# Editing a minibinder against an ArsR family regulator

The target is a bacterial ArsR family transcriptional regulator.

Target sequence: MDRFSALAEPNRRRMMELIASNGEMASTDISNRFDISASAISQHLKVLREAELVSMEKRAQQRIYRVNPDGIEEMWEWLNDMRQYWNDRFDVLDKLLLKNKDG

Starting binder: SERRRRREEIEREIVEFIESLGAETFSFILRISLEFVPNVNNEDIRAIVEDLKEILEEHSGAGDSETADEIVEELDELVEDLE

Here is the predicted structure of the unmutated complex.
């Protein structure tokens, strides 16, 4: 549930698009593409990283961000489990909701 | 019955969850899944869109029908743009 809400904010979706289209981006390059403060950019990237939607690697003196496919795959699998509930039994959905705890 | 009531409650929660994300967020999630999740293809996206549209249309009268209509339109556009 928290991972989905991390993408509810338009700037975070646009950050994901930029990182995806470039393959990887330094945090300073990301900041240059937005009209918000570097501090706000850093907070958005932290939200995305804590949601496991991006990964960060330190390279020299730069923070390099990439899309994290593992987090995206978990969202996809959650959606598919929800679909299967609609065709199977609510017991599967109950397990999914309880397993993710914050949902 | 209790099972039927429980099922309807869970389905309502699913609809409310999808509606709370909104059309752009949900469409974005499907697009990045197609791009980054191995073995997800256009037919997988079409299948989930068909199922979600059915649930949204079935329960739109109980919730915010304008929001559900926006989501259905966005999903239709996403599927139309698939290759």
């Amino acid at each position: 549930m928290d991972r989905f809400s991390a993408l509810a904010e338009p700037n975070r979706r646009r950050m994901m698009e930029l990182i995806a289209s470039n393959g990887e981006m330094a945090s300073t390059d990301i900041s240059n593409r937005f009209d918000i403060s570097a501090s706000a950019i850093s907070q958005h990237l932290k939200v995305l990283r804590e949601a496991e939607l991006v990964s960060m690697e330190k390279r020299a003196q730069q923070r390099i961000y990439r899309v994290n496919p593992d987090g995206i795959e978990e969202m996809w699998e959650w959606l598919n489990d929800m679909r299967q509930y609609w065709n199977d039994r609510f017991d599967v959905l109950d397990k999914l909701l309880l397993k993710n705890k914050d949902g | 019955s209790e099972r039927r009531r429980r099922r309807e409650e869970i389905e309502r929660e699913i609809v409310e969850f999808i509606e709370s994300l909104g059309a752009e967020t949900f469409s974005f999630i499907l697009r990045i899944s197609l791009e980054f999740v191995p073995n997800v293809n256009n037919e997988d996206i079409r299948a989930i869109v068909e199922d979600l549209k059915e649930i949204l249309e079935e329960h739109s009268g109980a919730g915010d029908s304008e929001t559900a209509d926006e989501i259905v339109e966005e999903l239709d556009e996403l599927v139309e743009d698939l290759e």

All structures and binding outcomes here are computed predictions, with no experimental measurement behind them.

## Round 1

Two binder edits come together: phenylalanine 26 to arginine and aspartate 44 to glutamate. The old residues touch target Leu79 and Trp76, respectively.

The variant is predicted to hold the target about as firmly as the starting design, which remains our reference. Arg26 finds no steady partner and Glu44 only grazes Trp76, so the original contacts seem dispensable.

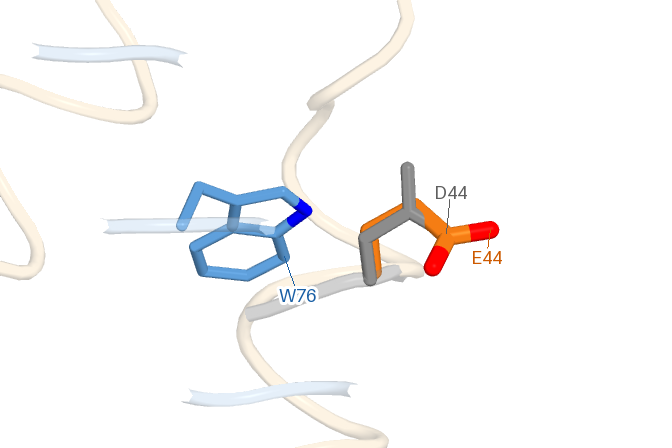
Aspartate 44 to glutamate beside target Trp76, with the old side chain gray, the new one orange and the target residue blue. Each close-up shows one of several predicted models, with close polar atoms joined by dashes; only those that persist from model to model count as bonds in the text.

## Round 2

The binder edits are isoleucine 18 to phenylalanine and serine 33 to tyrosine. Ile18 brushes target Met82, while Ser33 lies against target Trp76.

The predicted effect on binding is strongly unfavorable. No reliable bound arrangement emerges. Crowding by the larger rings is plausible, but neither edit can be singled out.

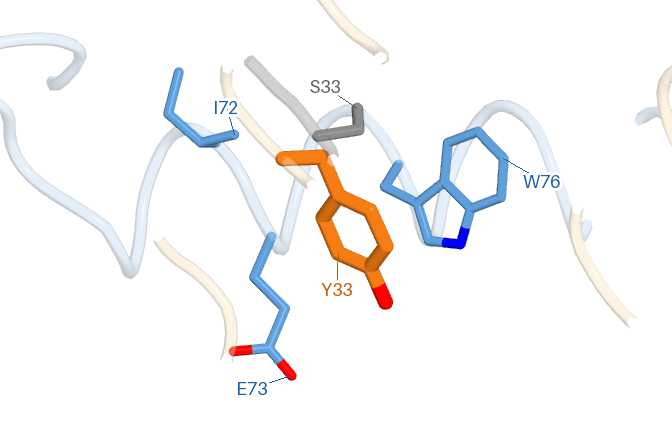
Serine 33 to tyrosine, with target Ile72, Glu73 and Trp76.

## Round 3

Next come isoleucine 10 to valine and leucine 30 to arginine. Binder Ile10 meets target Tyr85 and Phe90; Leu30 skims target Trp76 and Leu79.

With these in place, the binder appears to underperform the reference in the prediction. Val10 keeps only Phe90, and Arg30 has no steady partner. Packing around Trp76 also shifts, with binder Val37 and Val40 losing touch, so the cost may extend beyond the edited sites.

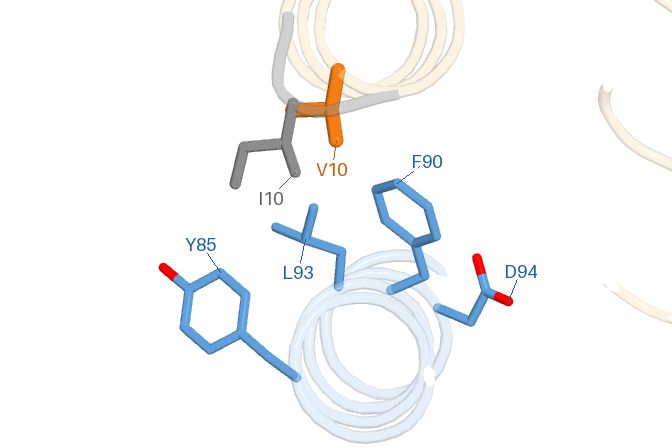
Isoleucine 10 to valine, near target Tyr85 and Phe90.

## Round 4

This round changes threonine 25 to glutamine and valine 37 to arginine. Binder Thr25 touches target Leu7 and Ala8 and hydrogen-bonds to Arg13. Val37, in a binder loop, meets target Ile72, Glu73 and Trp76.

Versus the reference, this variant is predicted to be a far weaker binder. It cannot be placed confidently on the target, perhaps because long polar side chains fit poorly where compact ones sat.

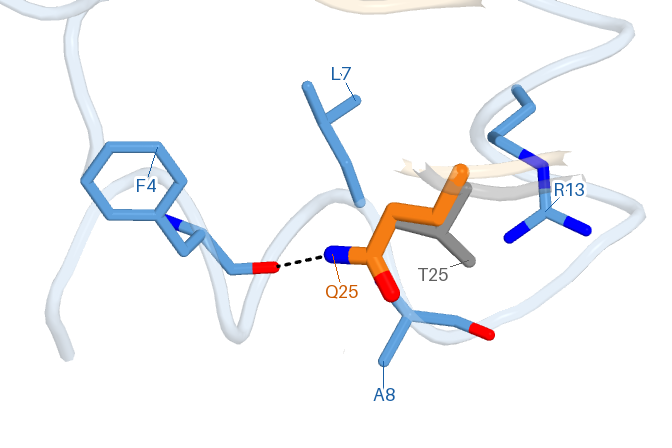
Threonine 25 to glutamine, with target Phe4, Leu7, Ala8 and Arg13.

## Round 5

Now the binder edits are threonine 25 to valine and valine 40 to leucine. Thr25 supplies the hydrogen bond to target Arg13, and loop residue Val40 touches target Trp76.

I'd call the pair neutral for predicted binding. Val25 keeps target Leu7 but loses Ala8 and the hydrogen bond, while Leu40 still reaches Trp76. That hydrogen bond therefore seems inessential.

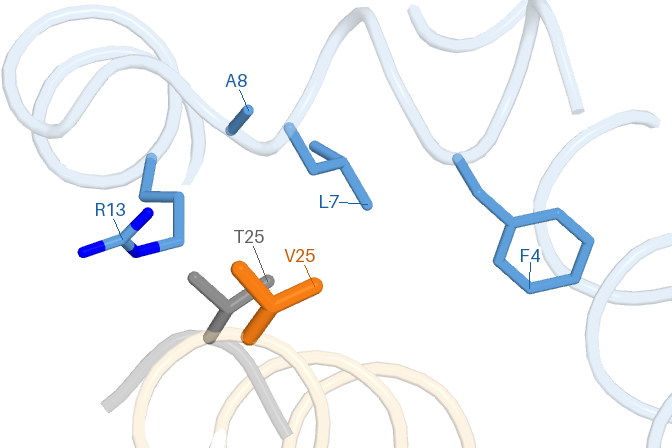
Threonine 25 to valine, with target Phe4, Leu7, Ala8 and Arg13.

## Round 6

Consider arginine 6 to tyrosine with isoleucine 55 to valine. Binder Arg6 has no steady target partner, and Ile55, on helix 3, rests against target Trp86.

With these edits, the modelled binder holds on about as firmly as the reference. Tyr6 stays unengaged and Val55 retains Trp86, suggesting that a smaller branched side chain suffices there.

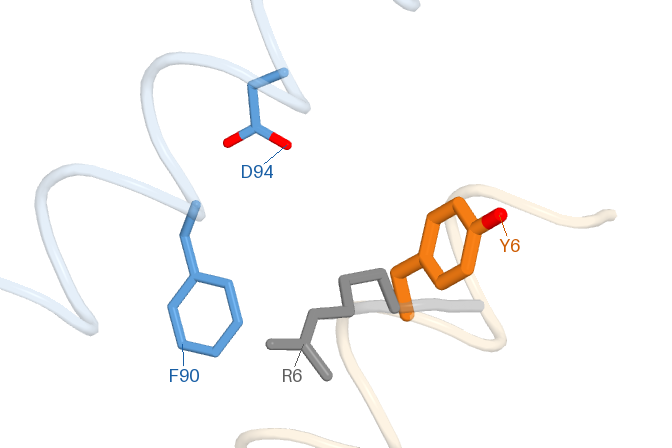
Arginine 6 to tyrosine, with target Phe90 and Asp94.

## Round 7

The edits are glutamate 35 to glutamine and isoleucine 48 to valine. Binder Glu35 grazes target Ala20; Ile48, on helix 3, contacts target Trp76, Leu79 and Arg83.

The predicted effect on binding is favorable, and both edits enter the reference. Gln35 remains marginal, Val48 keeps Trp76 and Arg83 but loses Leu79, and binder Ile32 gains target Met16. Removing a methyl group may let the helices settle differently, though the contacts do not clearly explain the gain.

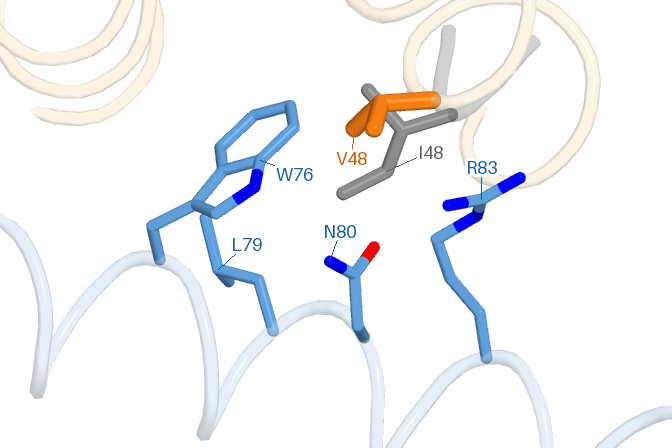
Isoleucine 48 to valine, with target Trp76, Leu79, Asn80 and Arg83.

## Round 8

Here we have isoleucine 14 to valine and histidine 59 to asparagine. In the new reference, both binder residues touch target Trp86, and Ile14 also reaches target Met82 and Tyr85.

So edited, the binder appears to match the reference in predicted binding. Val14 loses Tyr85, and Asn59 only brushes Trp86. Valine's remaining hold on Met82 and Trp86 may be enough.

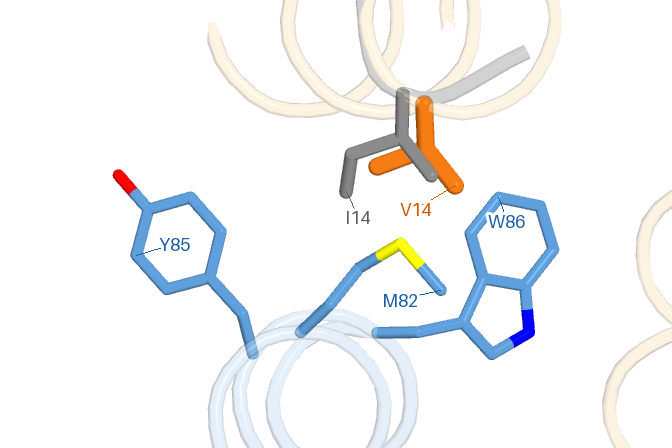
Isoleucine 14 to valine, with target Met82, Tyr85 and Trp86.

## Round 9

This round takes valine 37 to alanine and glutamate 58 to serine. Binder Val37 sits against target Ile72, Glu73 and Trp76, while Glu58 forms a salt bridge with target Arg89.

Against the reference, the variant is expected to be the weaker binder. Ala37 reaches only Glu73, and Ser58 has no steady partner. Lost nonpolar packing, the lost charge pair, or both could be responsible.

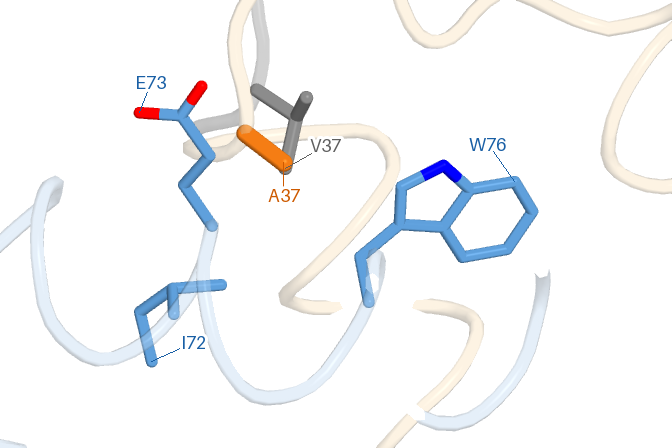
Valine 37 to alanine, with target Ile72, Glu73 and Trp76.

## Round 10

Next are arginine 3 to phenylalanine and glutamate 24 to arginine. Binder Arg3 makes no lasting target contact; Glu24 forms a salt bridge with target Arg13.

I'd call this a draw for predicted binding. Phe3 picks up target Leu93 and Leu96, while Arg24 gives up the salt bridge. The changes may cancel, or each may matter little.

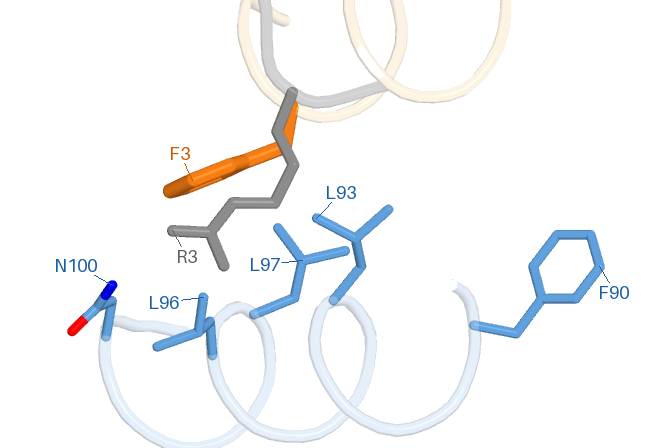
Arginine 3 to phenylalanine, near target Leu93 and Leu96.

## Round 11

The edits are phenylalanine 36 to leucine and valine 40 to isoleucine. Phe36, ending binder helix 2, nestles among target Ala20, Val67, Pro69 and Ile72. Val40 touches target Trp76.

With this pair, the binder is predicted to hold the target less firmly. Leu36 misses Pro69 and Ile72; Ile40 keeps Trp76, but binder Val37 loses it. Leucine probably cannot span the patch that the ring covers, although the loop edit may contribute.

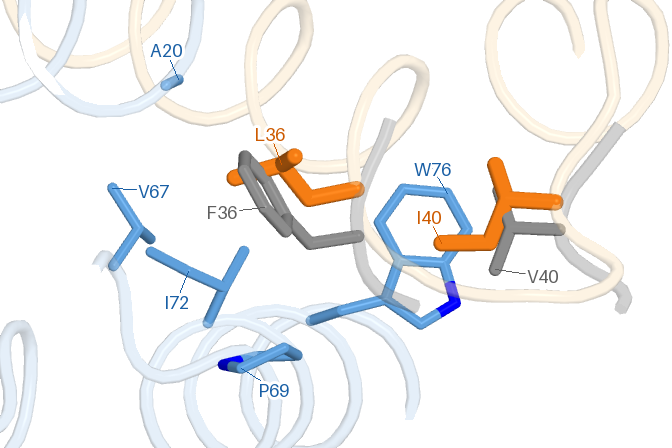
Phenylalanine 36 to leucine and valine 40 to isoleucine, with target Ala20, Val67, Pro69, Ile72 and Trp76.

## Round 12

Consider phenylalanine 28 to glutamate with histidine 59 to arginine. Phe28, on binder helix 2, lies across target Leu7, Arg13, Met16 and Glu17. His59 touches target Trp86.

The computed effect on binding is severely unfavorable, leaving no trustworthy complex to inspect. One likely cost is putting a negative charge on a partly nonpolar surface next to Glu17.

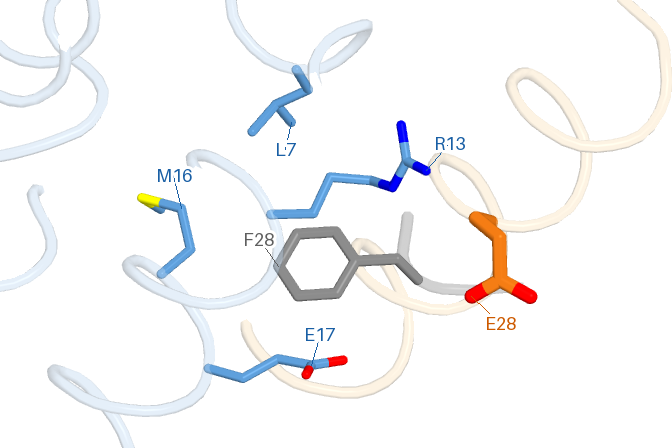
Phenylalanine 28 to glutamate, with target Leu7, Arg13, Met16 and Glu17.

## Round 13

Now come glutamate 24 to aspartate and leucine 52 to phenylalanine. Binder Glu24 pairs with target Arg13, and Leu52, on helix 3, scarcely reaches target Met82.

With these in place, the binder is predicted to outbind the reference, and both are carried forward. Phe52 contacts target Leu79, Met82 and Arg83. Asp24 only grazes Arg13, and binder Arg31 loses its salt bridge to target Glu17. The ring plausibly fills spare room, though it is never tested alone.

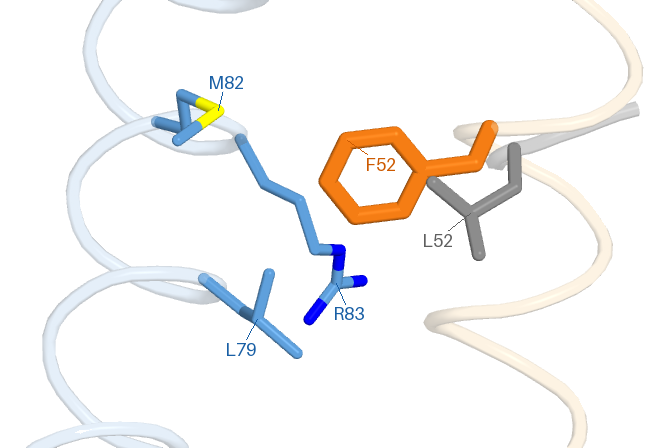
Leucine 52 to phenylalanine, with target Leu79, Met82 and Arg83.

## Round 14

This round changes isoleucine 29 to threonine and aspartate 44 to alanine. Binder Ile29 touches target Phe4, Leu7 and Met75; Asp44 lies against target Trp76.

Versus the updated reference, the variant is predicted to be an equally good binder. Thr29 keeps only Met75, and Ala44 retains Trp76. A new salt bridge from binder Asp24 to target Arg13 may offset the lost packing.

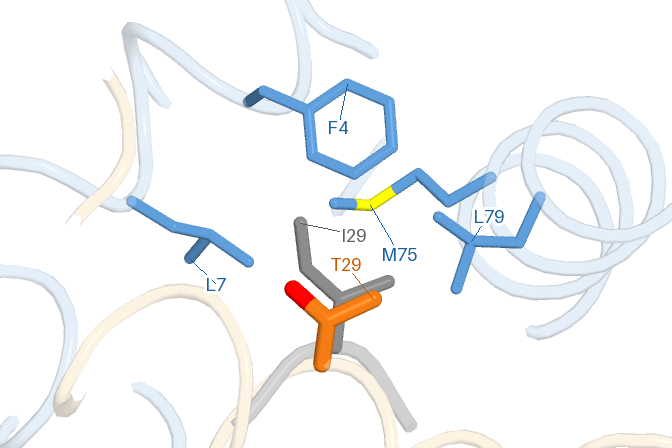
Isoleucine 29 to threonine, near target Phe4, Leu7 and Met75.

## Round 15

The binder edits are asparagine 39 to lysine, in the loop, and glutamate 80 to alanine, on helix 4. Neither old residue steadily touches the target.

I'd call them neutral for modelled binding. Lys39 forms salt bridges with target Glu73 and Glu77, Ala80 stays unengaged, and binder Val37 loses target Trp76. Charge pairs often gain little when water competes for them, which may apply here.

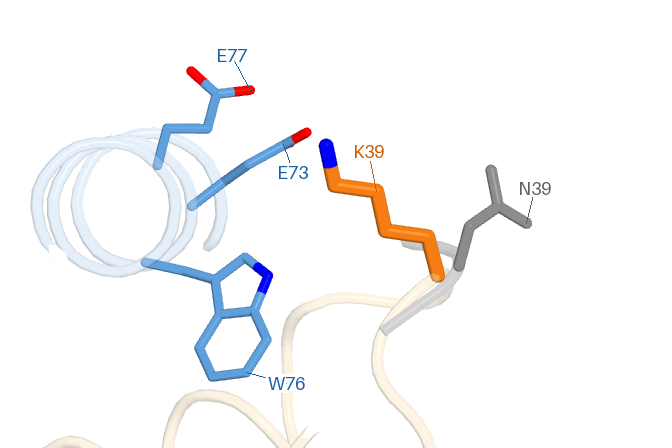
Asparagine 39 to lysine, with target Glu73, Trp76 and Glu77.

## Round 16

Next are isoleucine 10 to histidine and isoleucine 32 to leucine. These binder residues currently touch target Tyr85 and Ile72, respectively.

With both edits, the binder is expected to grip about as firmly as before. Each replacement keeps its predecessor's partner, suggesting some freedom of shape at these sites.

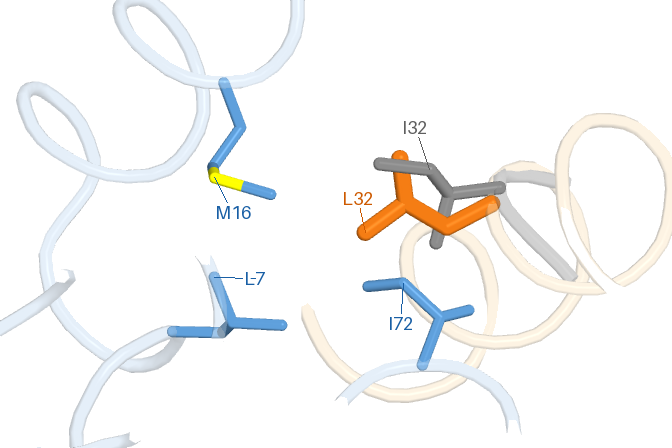
Isoleucine 32 to leucine, with target Leu7, Met16 and Ile72.

## Round 17

Here we have phenylalanine 17 to tyrosine and serine 33 to methionine. Phe17, on binder helix 1, meets target Phe4, Trp78 and Met82. Ser33 touches target Trp76.

The predicted effect on binding is unfavorable. Tyr17 retains only Phe4, while Met33 reaches target Ile72, Met75, Trp76 and Leu79. The hydroxyl may suit its nonpolar surroundings poorly, or methionine may wedge the surfaces apart. Broader contact at one position does not guarantee a better design.

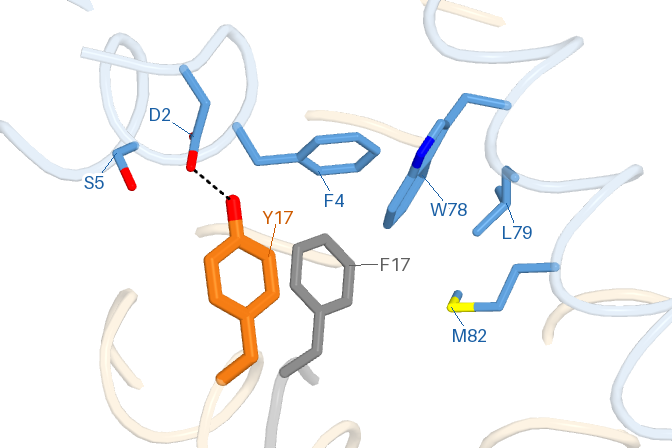
Phenylalanine 17 to tyrosine, near target Phe4, Trp78 and Met82.

## Round 18

The edits are phenylalanine 28 to aspartate and glutamate 54 to valine. Binder Phe28 covers target Leu7, Arg13, Met16 and Glu17, while Glu54 skims target Trp86.

With these in place, predicted binding falls far below the reference. Asp28 forms a salt bridge with Arg13 but abandons the ring's other packing and sits near the like-charged Glu17. Val54 rests on Trp86. As in round 12, an acid seems a poor substitute for this ring.

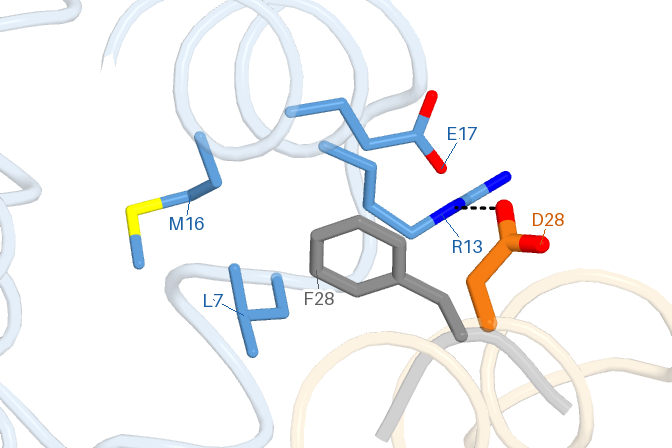
Phenylalanine 28 to aspartate, with target Leu7, Arg13, Met16 and Glu17.

## Round 19

Consider serine 20 to glutamate with isoleucine 45 to valine. Binder Ser20 has no steady target partner, and Ile45 touches target Trp76.

Versus the reference, the variant is computed to bind about equally well, so it is not adopted. Glu20 remains unengaged and Val45 keeps Trp76, which probably explains the tie.

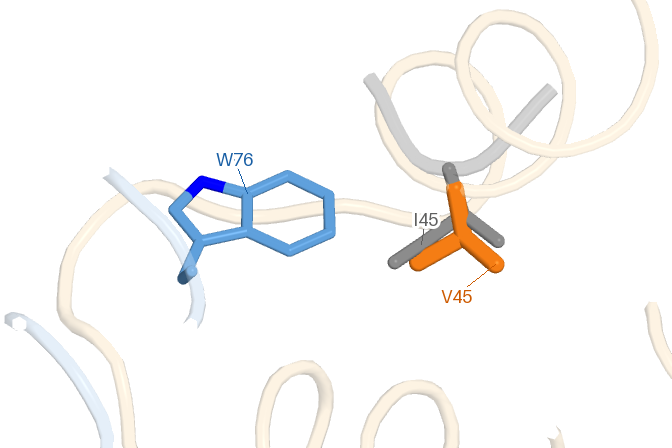
Isoleucine 45 to valine, beside target Trp76.

## What this target wants

The best design is the reference from round 13, predicted to bind better than the start. It carries glutamate 35 to glutamine, isoleucine 48 to valine, glutamate 24 to aspartate and leucine 52 to phenylalanine.

Final binder: SERRRRREEIEREIVEFIESLGADTFSFILRISLQFVPNVNNEDIRAVVEDFKEILEEHSGAGDSETADEIVEELDELVEDLE

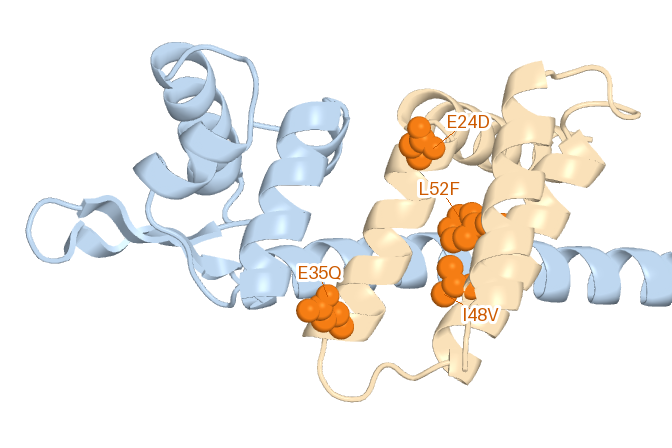
The final complex, with the target pale blue, the binder pale orange and side chains that differ from the start as orange spheres.

The predictions favor a broad nonpolar face built around aromatic rings, although paired edits make each positional lesson an inference. Binder Phe28 covers the target patch around Leu7 and Met16, Phe36 the one around Val67 and Ile72, and Phe17 the one around Phe4 and Trp78. Binder Phe52 adds a ring against target Leu79, Met82 and Arg83.

Around target Trp76, the favored binder residues are compact: serine at 33 and valine at 37 and 48. Binder positions 14 and 55, facing target Trp86, accept isoleucine or valine, and position 25 accepts threonine or valine.

The predictions argue most clearly against an acid at binder position 28. They also caution against bulk at 33, tyrosine at 17, a smaller side chain at 36, and alanine or arginine at 37. Added salt bridges bring no evident gain, so the predictions favor preserving well-fitted nonpolar packing first.